Researcher: The starting design is an 86-residue minibinder against a GyrI-like small molecule binding domain-containing protein.

Target: MDREKCCPRLDKGEWDKKEFVWEEKPFYRTKYRSAFYIPLNLGGVVKKAMDEISGRDLIPEQVMMLSKEESMFSSTLLVSIKEDAGADDLPREKLSGKYLAMLFEGSYKETGKWVKEIENYLEEKGKRADELLFWYVTCPKCIKRYGGAQTVIFAKTG

Starting binder: NSFPELFFMAMEEIKQELIEYMKEPEKNLEKLEDVAESAEVLLKEAIPEYLDLFDTEEELKKLEEKKKEVEKEYNKAVEILEKLKQ

Modelled complex:
């Protein structure tokens, strides 16, 4: 049996220094535990989320899994879903605004450096980040296989 | 840093937060409950999920050592939290 699908390798030309405008973009909302940038139960949380999304035929062409830190040990996970009528009880959050995406490669430990890089980039354009969302593209298993991790950070600018 | 190194750092942080919040558990009740939940998730879910990312005998030995350290503090925290539930 083939291994489960590996995490995608994103193209820098599509995800680095790119602006997205979202209008009520829907996400499935849940939470997971983490410590020191290590997700503790993200695999199980993602599996449950994908089962629920799939069972409602809501898997979009591009799946994004955005993290927002809530506390030292808890994060909100937003999993993109299809545009829909919203006629069910699936926990949702909708995002609206302008988002700058930047793609980074390297250890999770460098997150502070990457945030500063985004802030500098935005400052040069006379903007600030209102909110940061983290797409940890590469799971720990794929990090070992690829020799490095990809992270997309979304900065809300308007 | 390698994944095992980062994971050991996470284990150590959880252990230290358990120790710290247990110094005044009634004052730190919410924080102690929170870190105890993270310790439980670490022990029951994270370690089994990531076990195959620890390749060497040395890495596996250190993982088991740190697991026991977290378990010890977690068990203490659970006893305290159960008493405070009344």
């Amino acid at each position: 049996m083939d291994r489960e699908k590996c995490c995608p390798r994103l193209d820098k030309g599509e995800w680095d220094k790119k602006e997205f405008v979202w209008e009520e973009k829907p996400f499935y909302r849940t939470k997971y535990r983490s410590a020191f940038y290590i997700p503790l139960n993200l695999g199980g949380v993602v599996k449950k989320a994908m089962d629920e999304i799939s069972g409602r035929d809501l898997i979009p062409e591009q799946v994004m899994m955005l993290s927002k830190e809530e506390s030292m040990f808890s994060s909100t996970l937003l999993v993109s879903i299809k545009e829909d009528a919203g006629a069910d009880d699936l926990p949702r959050e909708k995002l609206s605004g302008k988002y700058l995406a930047m793609l980074f490669e390297g250890s999770y430990k460098e997150t502070g450096k990457w945030v500063k890089e985004i802030e500098n980039y935005l400052e040069e354009k006379g903007k600030r980040a209102d909110e940061l969302l983290f797409w940890y593209v590469t799971c720990p298993k794929c990090i070992k296989r690829y020799g490095g991790a990809q992270t997309v950070i979304f900065a809300k600018t308007g | 840093n390698s994944f095992p190194e980062l994971f050991f750092m996470a284990m150590e942080e959880i252990k230290q937060e358990l120790i710290e919040y247990m110094k005044e558990p009634e004052k730190n009740l919410e924080k102690l409950e929170d870190v105890a939940e993270s310790a439980e998730v670490l022990l029951k879910e994270a370690i089994p999920e990531y076990l195959d990312l620890f390749d060497t005998e040395e890495e596996l030995k250190k993982l088991e050592e740190k697991k026991k350290e977290v378990e010890k503090e977690y068990n203490k925290a659970v006893e305290i939290l159960e008493k405070l539930k009344q």

How does it sit?

Modeller: Every structure and outcome here is a computed prediction, unconfirmed by experiment. The binder's first two helices lie against a largely hydrophobic target loop running from Ala35 to Asn41, and against the target's Phe73. Binder Tyr50 and Leu53 reach the target helix bearing Pro140. Binder Asp34 and Glu37 form salt bridges with target Arg33, as binder Asp55 does with target Lys144.

Researcher: The first round puts methionine in place of the binder's Ser38, serine in place of Glu45 and tryptophan in place of Tyr50. What happens?

Modeller: Predicted affinity decreases sharply, and no reliable pose emerges. Binder Ser38 and Tyr50 normally hydrogen-bond to target Arg33 and the Pro39 backbone, respectively. Both replacements lack a hydroxyl, which may matter, but the three mutations cannot be separated.

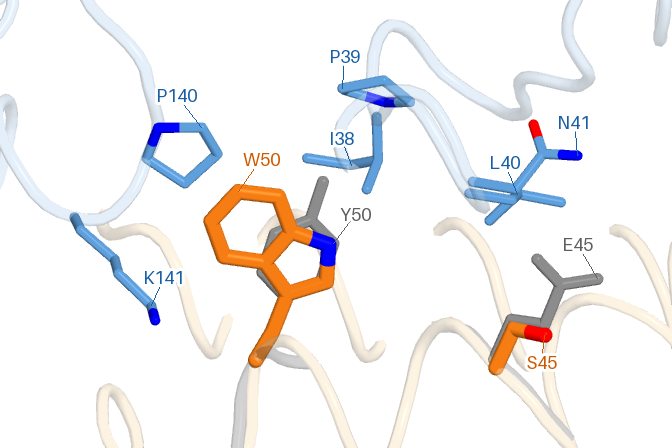
Tryptophan in place of Tyr50 and serine in place of Glu45, overlaid on the parent pose near target Pro39, Asn41 and Pro140, with old side chains gray, new ones orange and target residues blue. The close-ups each come from a single predicted structure, whose polar contacts are dashed; the discussion ignores those that don't recur across predictions.

Researcher: What about alanine in place of Asn1, alanine in place of Val35 and glutamate in place of Asp52?

Modeller: That ranks far lower, with its placement uncertain. Binder Val35 ordinarily rests against target Phe73, and alanine would cover less of that ring. Binder Asp52 bonds to target Lys144 through the backbone, which glutamate also has, and Asn1 only grazes the target.

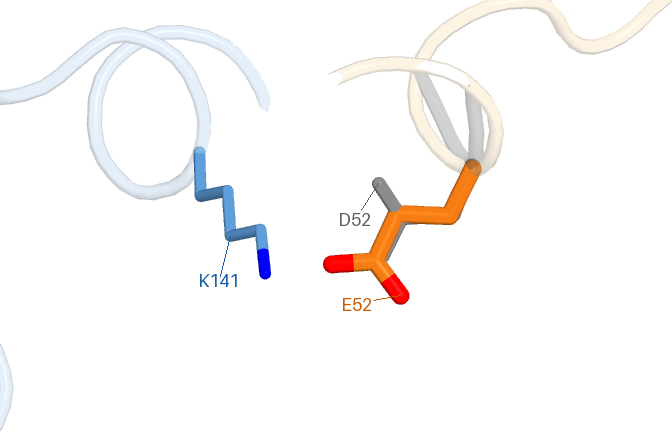
Glutamate in place of Asp52, overlaid on the parent pose near target Lys141.

Researcher: And lysine in place of Glu37, with arginine in place of Tyr50?

Modeller: The pair is predicted to impair binding severely, leaving no dependable pose. Lysine would turn binder Glu37's attraction to target Arg33 into repulsion, while arginine removes the ring lying against target Pro140. Either could be responsible.

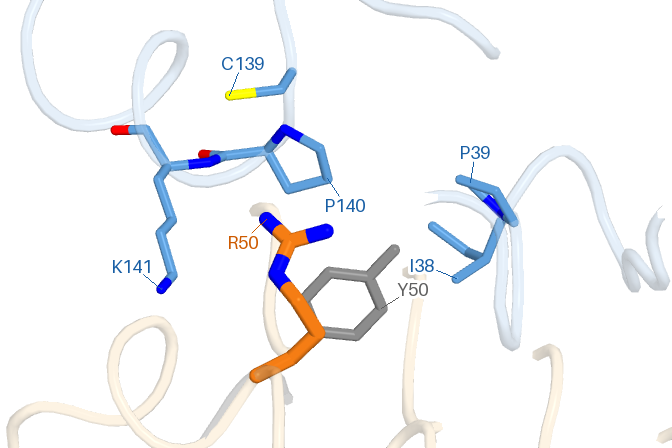
Arginine in place of Tyr50, overlaid on the parent pose near target Pro39 and Pro140.

Researcher: How about asparagine in place of Ser38, aspartate in place of Glu45 and lysine in place of Tyr50?

Modeller: These are predicted to destabilize the complex greatly, and the new contacts are unresolved. The parent side chains touch target Phe73, Asn41 and Pro140, respectively. Losing the tyrosine ring is a recurring suspect, though never an isolated one.

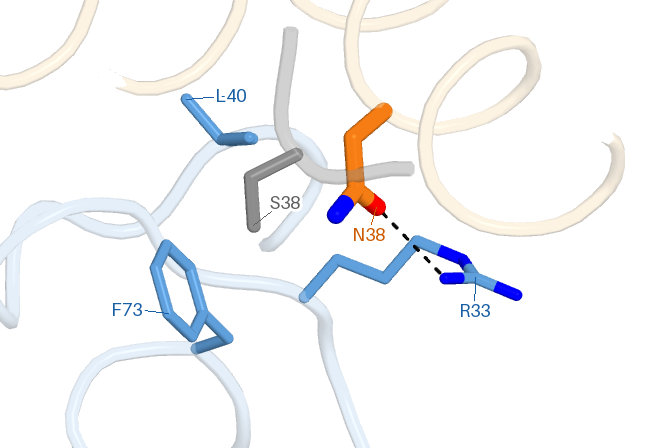
Asparagine in place of Ser38, with target Arg33, Leu40 and Phe73.

Researcher: In the first helix, what do leucine in place of Phe3 and asparagine in place of Leu6 do?

Modeller: The design ranks lower and lacks a trustworthy pose. Both original residues cover target Ile38, and binder Phe3 also meets target Pro140. A smaller side chain and a polar one plausibly suit this greasy patch less well.

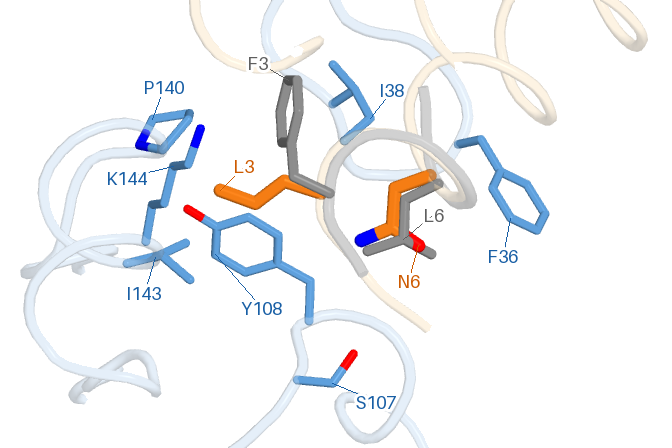
Leucine in place of Phe3 and asparagine in place of Leu6, overlaid on the parent pose near target Ile38 and Pro140.

Researcher: What about just alanine in place of Pro4?

Modeller: Predicted affinity decreases, and the docking becomes uncertain. Binder Pro4 has no consistent contact with the target, so contacts don't explain this.

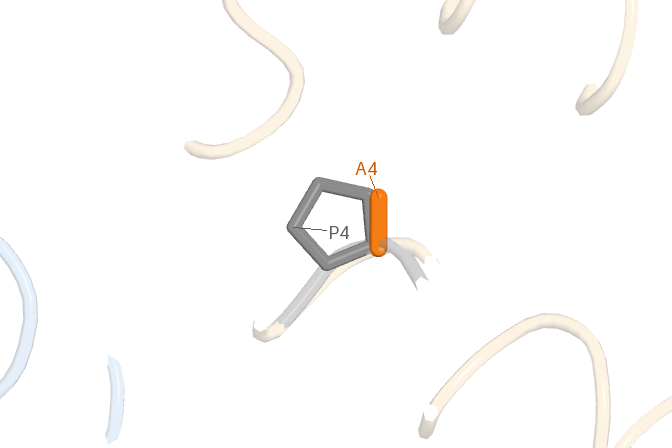
Alanine in place of Pro4, overlaid on the parent pose, with no target residue close enough to draw.

Researcher: Suppose we have glycine in place of Ile14, isoleucine in place of Tyr50 and tryptophan in place of Asp52.

Modeller: That is predicted to diminish binding greatly, with no settled pose. Glycine removes the side chain touching target Ala35 and tends to loosen helices. Isoleucine cannot make tyrosine's hydrogen bond, and tryptophan adds bulk, so several causes are possible.

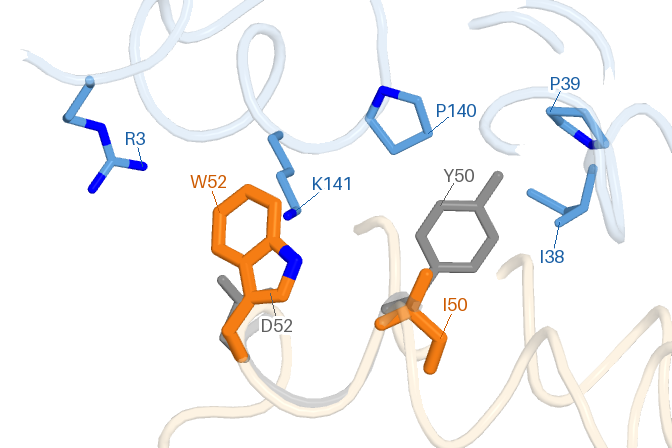
Isoleucine in place of Tyr50 and tryptophan in place of Asp52, overlaid on the parent pose near target Pro39, Pro140 and Lys141.

Researcher: And methionine in place of Glu49?

Modeller: It ranks much lower, without a credible pose. Binder Glu49 only brushes target Lys141. Its negative charge may complement that lysine, but so slight a contact hardly explains the loss.

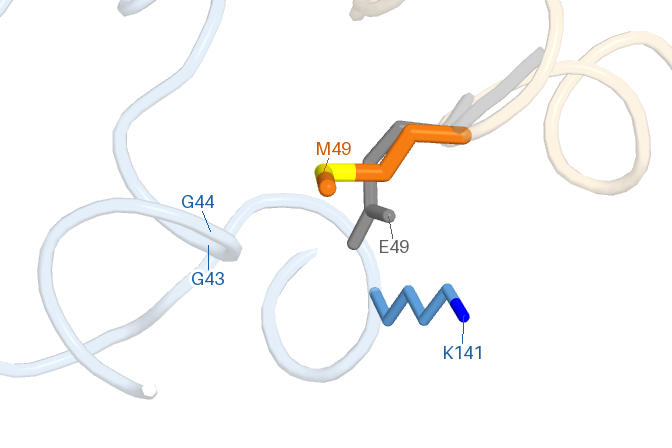
Methionine in place of Glu49, overlaid on the parent pose near target Gly44 and Lys141.

Researcher: What does arginine in place of Glu17 do?

Modeller: It is predicted to improve binding, and this design becomes the parent sequence. Glutamate touches target Phe73, whereas arginine reaches both Phe73 and Met72. Its long chain and flat guanidinium group probably suit these sulfur-bearing and aromatic neighbours. Binder Asp52 loses its backbone hydrogen bond to target Lys144, suggesting that bond is dispensable.

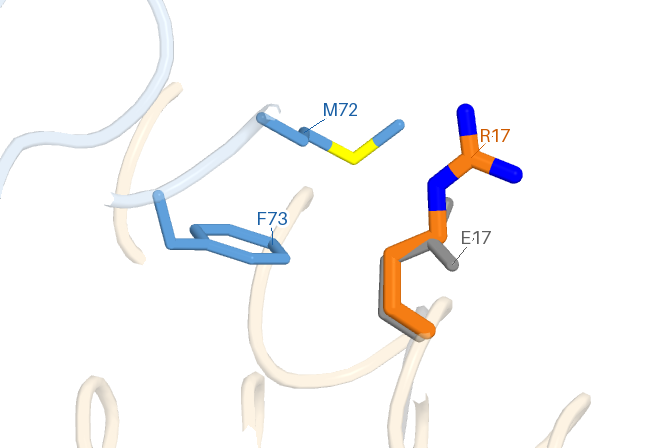
Arginine in place of Glu17, with target Met72 and Phe73.

Researcher: On that parent, what about arginine in place of Met9 and alanine in place of Ser38?

Modeller: Predicted affinity increases, so both mutations carry forward. Arginine keeps methionine's contact with target Phe36, and alanine keeps serine's with target Phe73. Alanine favors helices and arginine can pair with aromatic rings, but the unchanged partners don't reveal which helps.

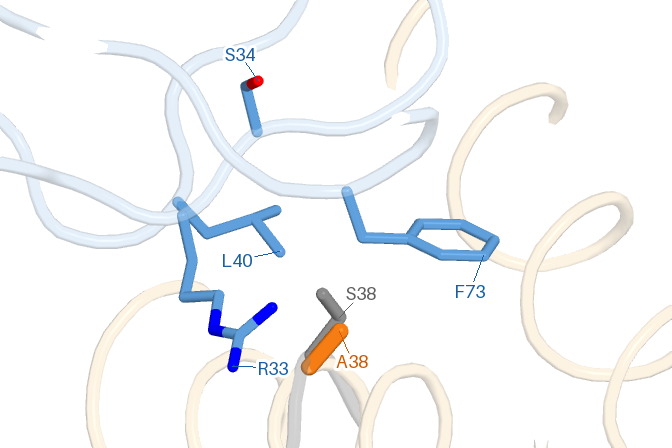
Alanine in place of Ser38, with target Arg33, Leu40 and Phe73.

Researcher: How does a round with alanine in place of Pro4, threonine in place of Val41 and leucine in place of the binder's Glu73 fare?

Modeller: It ranks higher and becomes the parent sequence. Threonine retains valine's contacts with target Arg33, Leu40 and Asn41, and its hydroxyl may suit that partly polar site. Neither other position steadily touches the target. Binder Leu6 gains target Phe36 and Lys109, while binder Arg9 comes near that lysine's like charge. No mutation can take sole credit, and alanine in place of Pro4 ranked lower alone in the starting design.

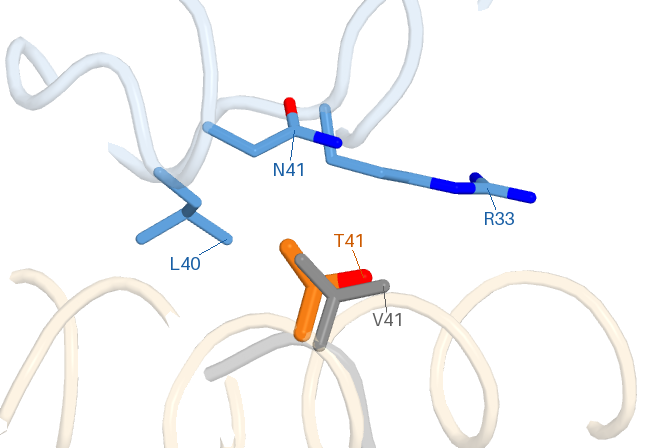
Threonine in place of Val41, with target Arg33, Leu40 and Asn41.

Researcher: What about serine in place of Glu45 by itself?

Modeller: The ranking is about the same, so the parent stays. Glutamate lies against target Asn41, while serine merely skims Leu40 and Asn41. That contact apparently contributes little here.

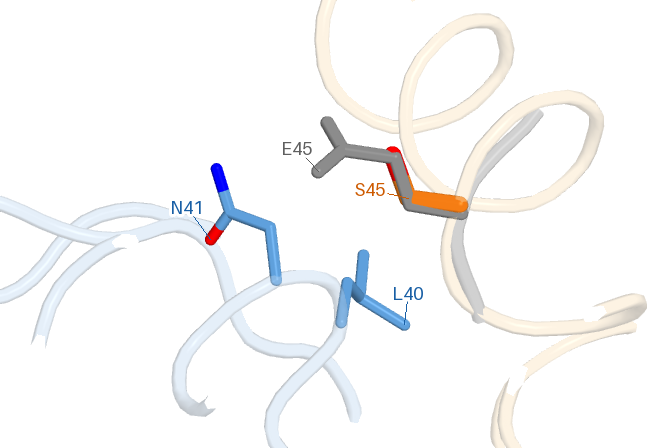
Serine in place of Glu45, with target Leu40 and Asn41.

Researcher: And valine in place of Leu6?

Modeller: Predicted affinity is essentially unchanged, and leucine is retained. Valine still touches target Phe36 and Ile38, trading Lys109 for Tyr108, and binder Arg9 no longer sits near target Lys109. Either aliphatic side chain seems adequate.

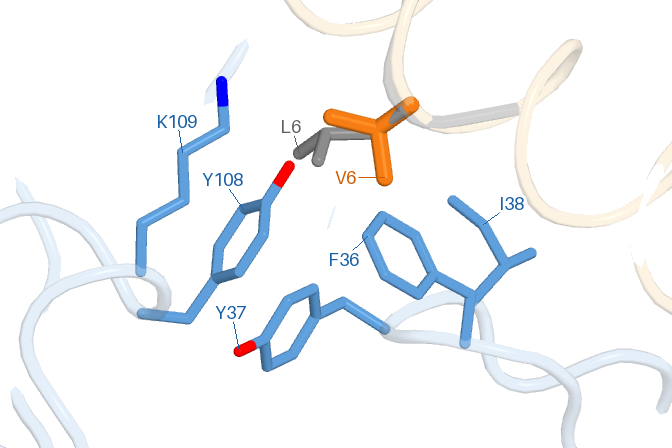
Valine in place of Leu6, with target Phe36, Ile38, Tyr108 and Lys109.

Researcher: What happens with glutamate in place of Arg9, phenylalanine in place of Arg17 and glutamine in place of Tyr50?

Modeller: Together they are predicted to destabilize the complex substantially. Glutamate forms a salt bridge with target Lys109 and moves from target Phe36 to Ile38. Phenylalanine keeps target Met72 and Phe73. Glutamine bonds to the target's Leu40 backbone instead of Pro39's and leaves Pro140. Binder Phe3 and Phe7 also lose target Ile38, so lost hydrophobic packing may outweigh the new contacts.

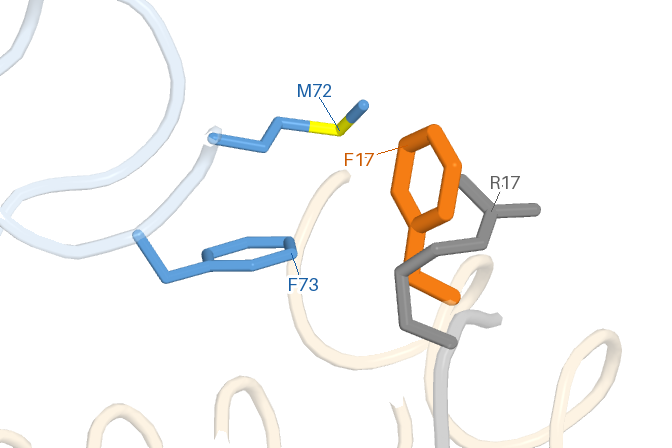
Phenylalanine in place of Arg17, with target Met72 and Phe73.

Researcher: How about valine in place of Ala38?

Modeller: It ranks about level with the parent, which is kept. Both side chains meet target Phe73. Binder Glu13, Asp34 and Leu42 lose their respective contacts with target Met72, Ser71 and Leu40, at no evident net cost.

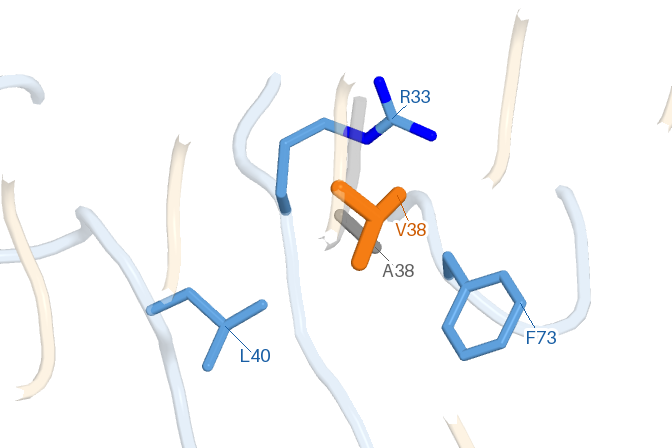
Valine in place of Ala38, with target Arg33, Leu40 and Phe73.

Researcher: And tyrosine in place of Asn1, lysine in place of Ile14 and isoleucine in place of Leu53?

Modeller: Predicted affinity decreases steeply, and no pose is convincing. Lysine would put a charge where binder Ile14 meets target Ala35 and Phe73. Isoleucine's different branching might also disturb packing on target Pro140, Lys141 and Lys144. Binder Asn1 has only a glancing contact to lose.

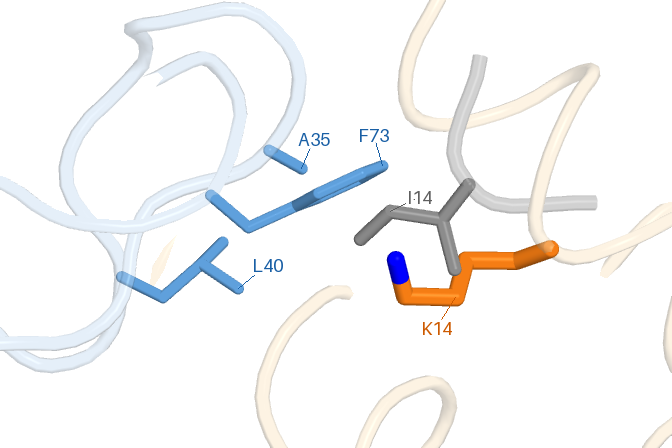
Lysine in place of Ile14, with target Ala35, Leu40 and Phe73.

Researcher: What about glutamine in place of Asn1, phenylalanine in place of Ile14 and arginine in place of Thr41?

Modeller: This ranks far lower. Phenylalanine keeps target Ala35 but exchanges Phe73 for Phe36 and Leu40. Arginine loses target Asn41 and brings positive charge beside Arg33, while glutamine stays peripheral. Binder Leu6, Arg9 and Ala10 also change or lose partners, suggesting that added bulk shifts the first helix.

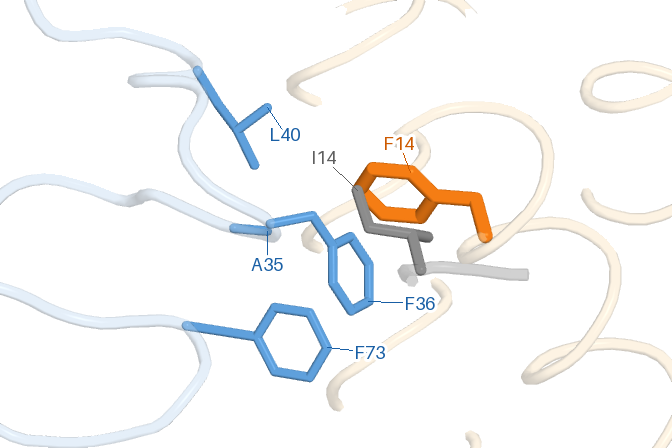
Phenylalanine in place of Ile14, with target Ala35, Phe36, Leu40 and Phe73.

Researcher: And glutamine in place of Glu13, tyrosine in place of Glu45 and tryptophan in place of Asp55?

Modeller: They are predicted to impair binding heavily, and the pose is indeterminate. The original residues contact target Met72 and Phe73, Asn41, and Lys144, respectively. Three negative charges disappear, including binder Asp55's salt bridge to that lysine, but their individual costs are unknown.

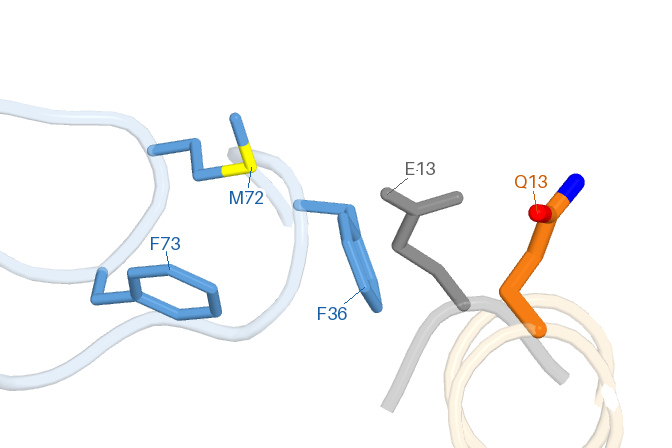
Glutamine in place of Glu13, with target Phe36, Met72 and Phe73.

Researcher: Which design is best overall?

Modeller: The parent sequence carrying Ala4, Arg9, Arg17, Ala38, Thr41 and Leu73. It ranks far higher than the start, with a confidently predicted interface.

Final binder: NSFAELFFRAMEEIKQRLIEYMKEPEKNLEKLEDVAEAAETLLKEAIPEYLDLFDTEEELKKLEEKKKEVEKLYNKAVEILEKLKQ

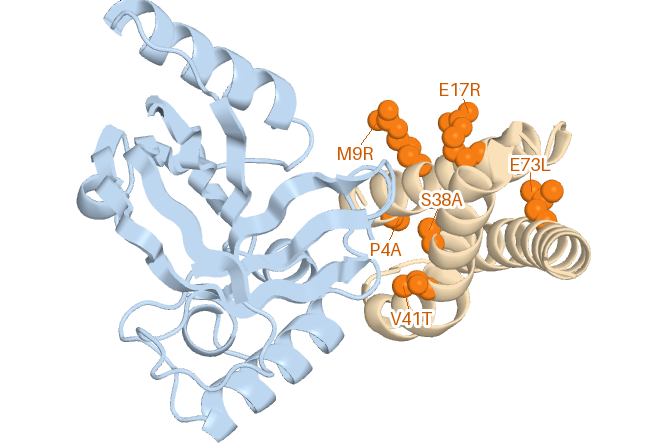
The whole final complex, with the target pale blue, the binder pale orange and side chains differing from the start as orange spheres.

Researcher: So what does this target want from a binder?

Modeller: The predictions favor hydrophobic cover for the target's Ala35, Ile38 and Phe73, supplied by binder Phe3, Phe7, Ala10, Ile14, Val35 and leucine or valine at position 6. Arginine at binder position 17, against target Met72 and Phe73, is the only gain isolated by a single mutation. Compact side chains fit the second helix: alanine or valine at 38, and threonine or valine at 41.

The favored designs also keep binder Tyr50 and Leu53 on target Pro140, with acidic groups at binder positions 34, 37 and 55 facing target Arg33 and Lys144. Binder position 45 tolerates serine, but methionine in place of Glu49 is strongly disfavored. The predictions also argue against replacing binder Tyr50 or Ile14, making position 6 polar, or placing positive charge beside target Arg33, although those warnings all come from combined mutations.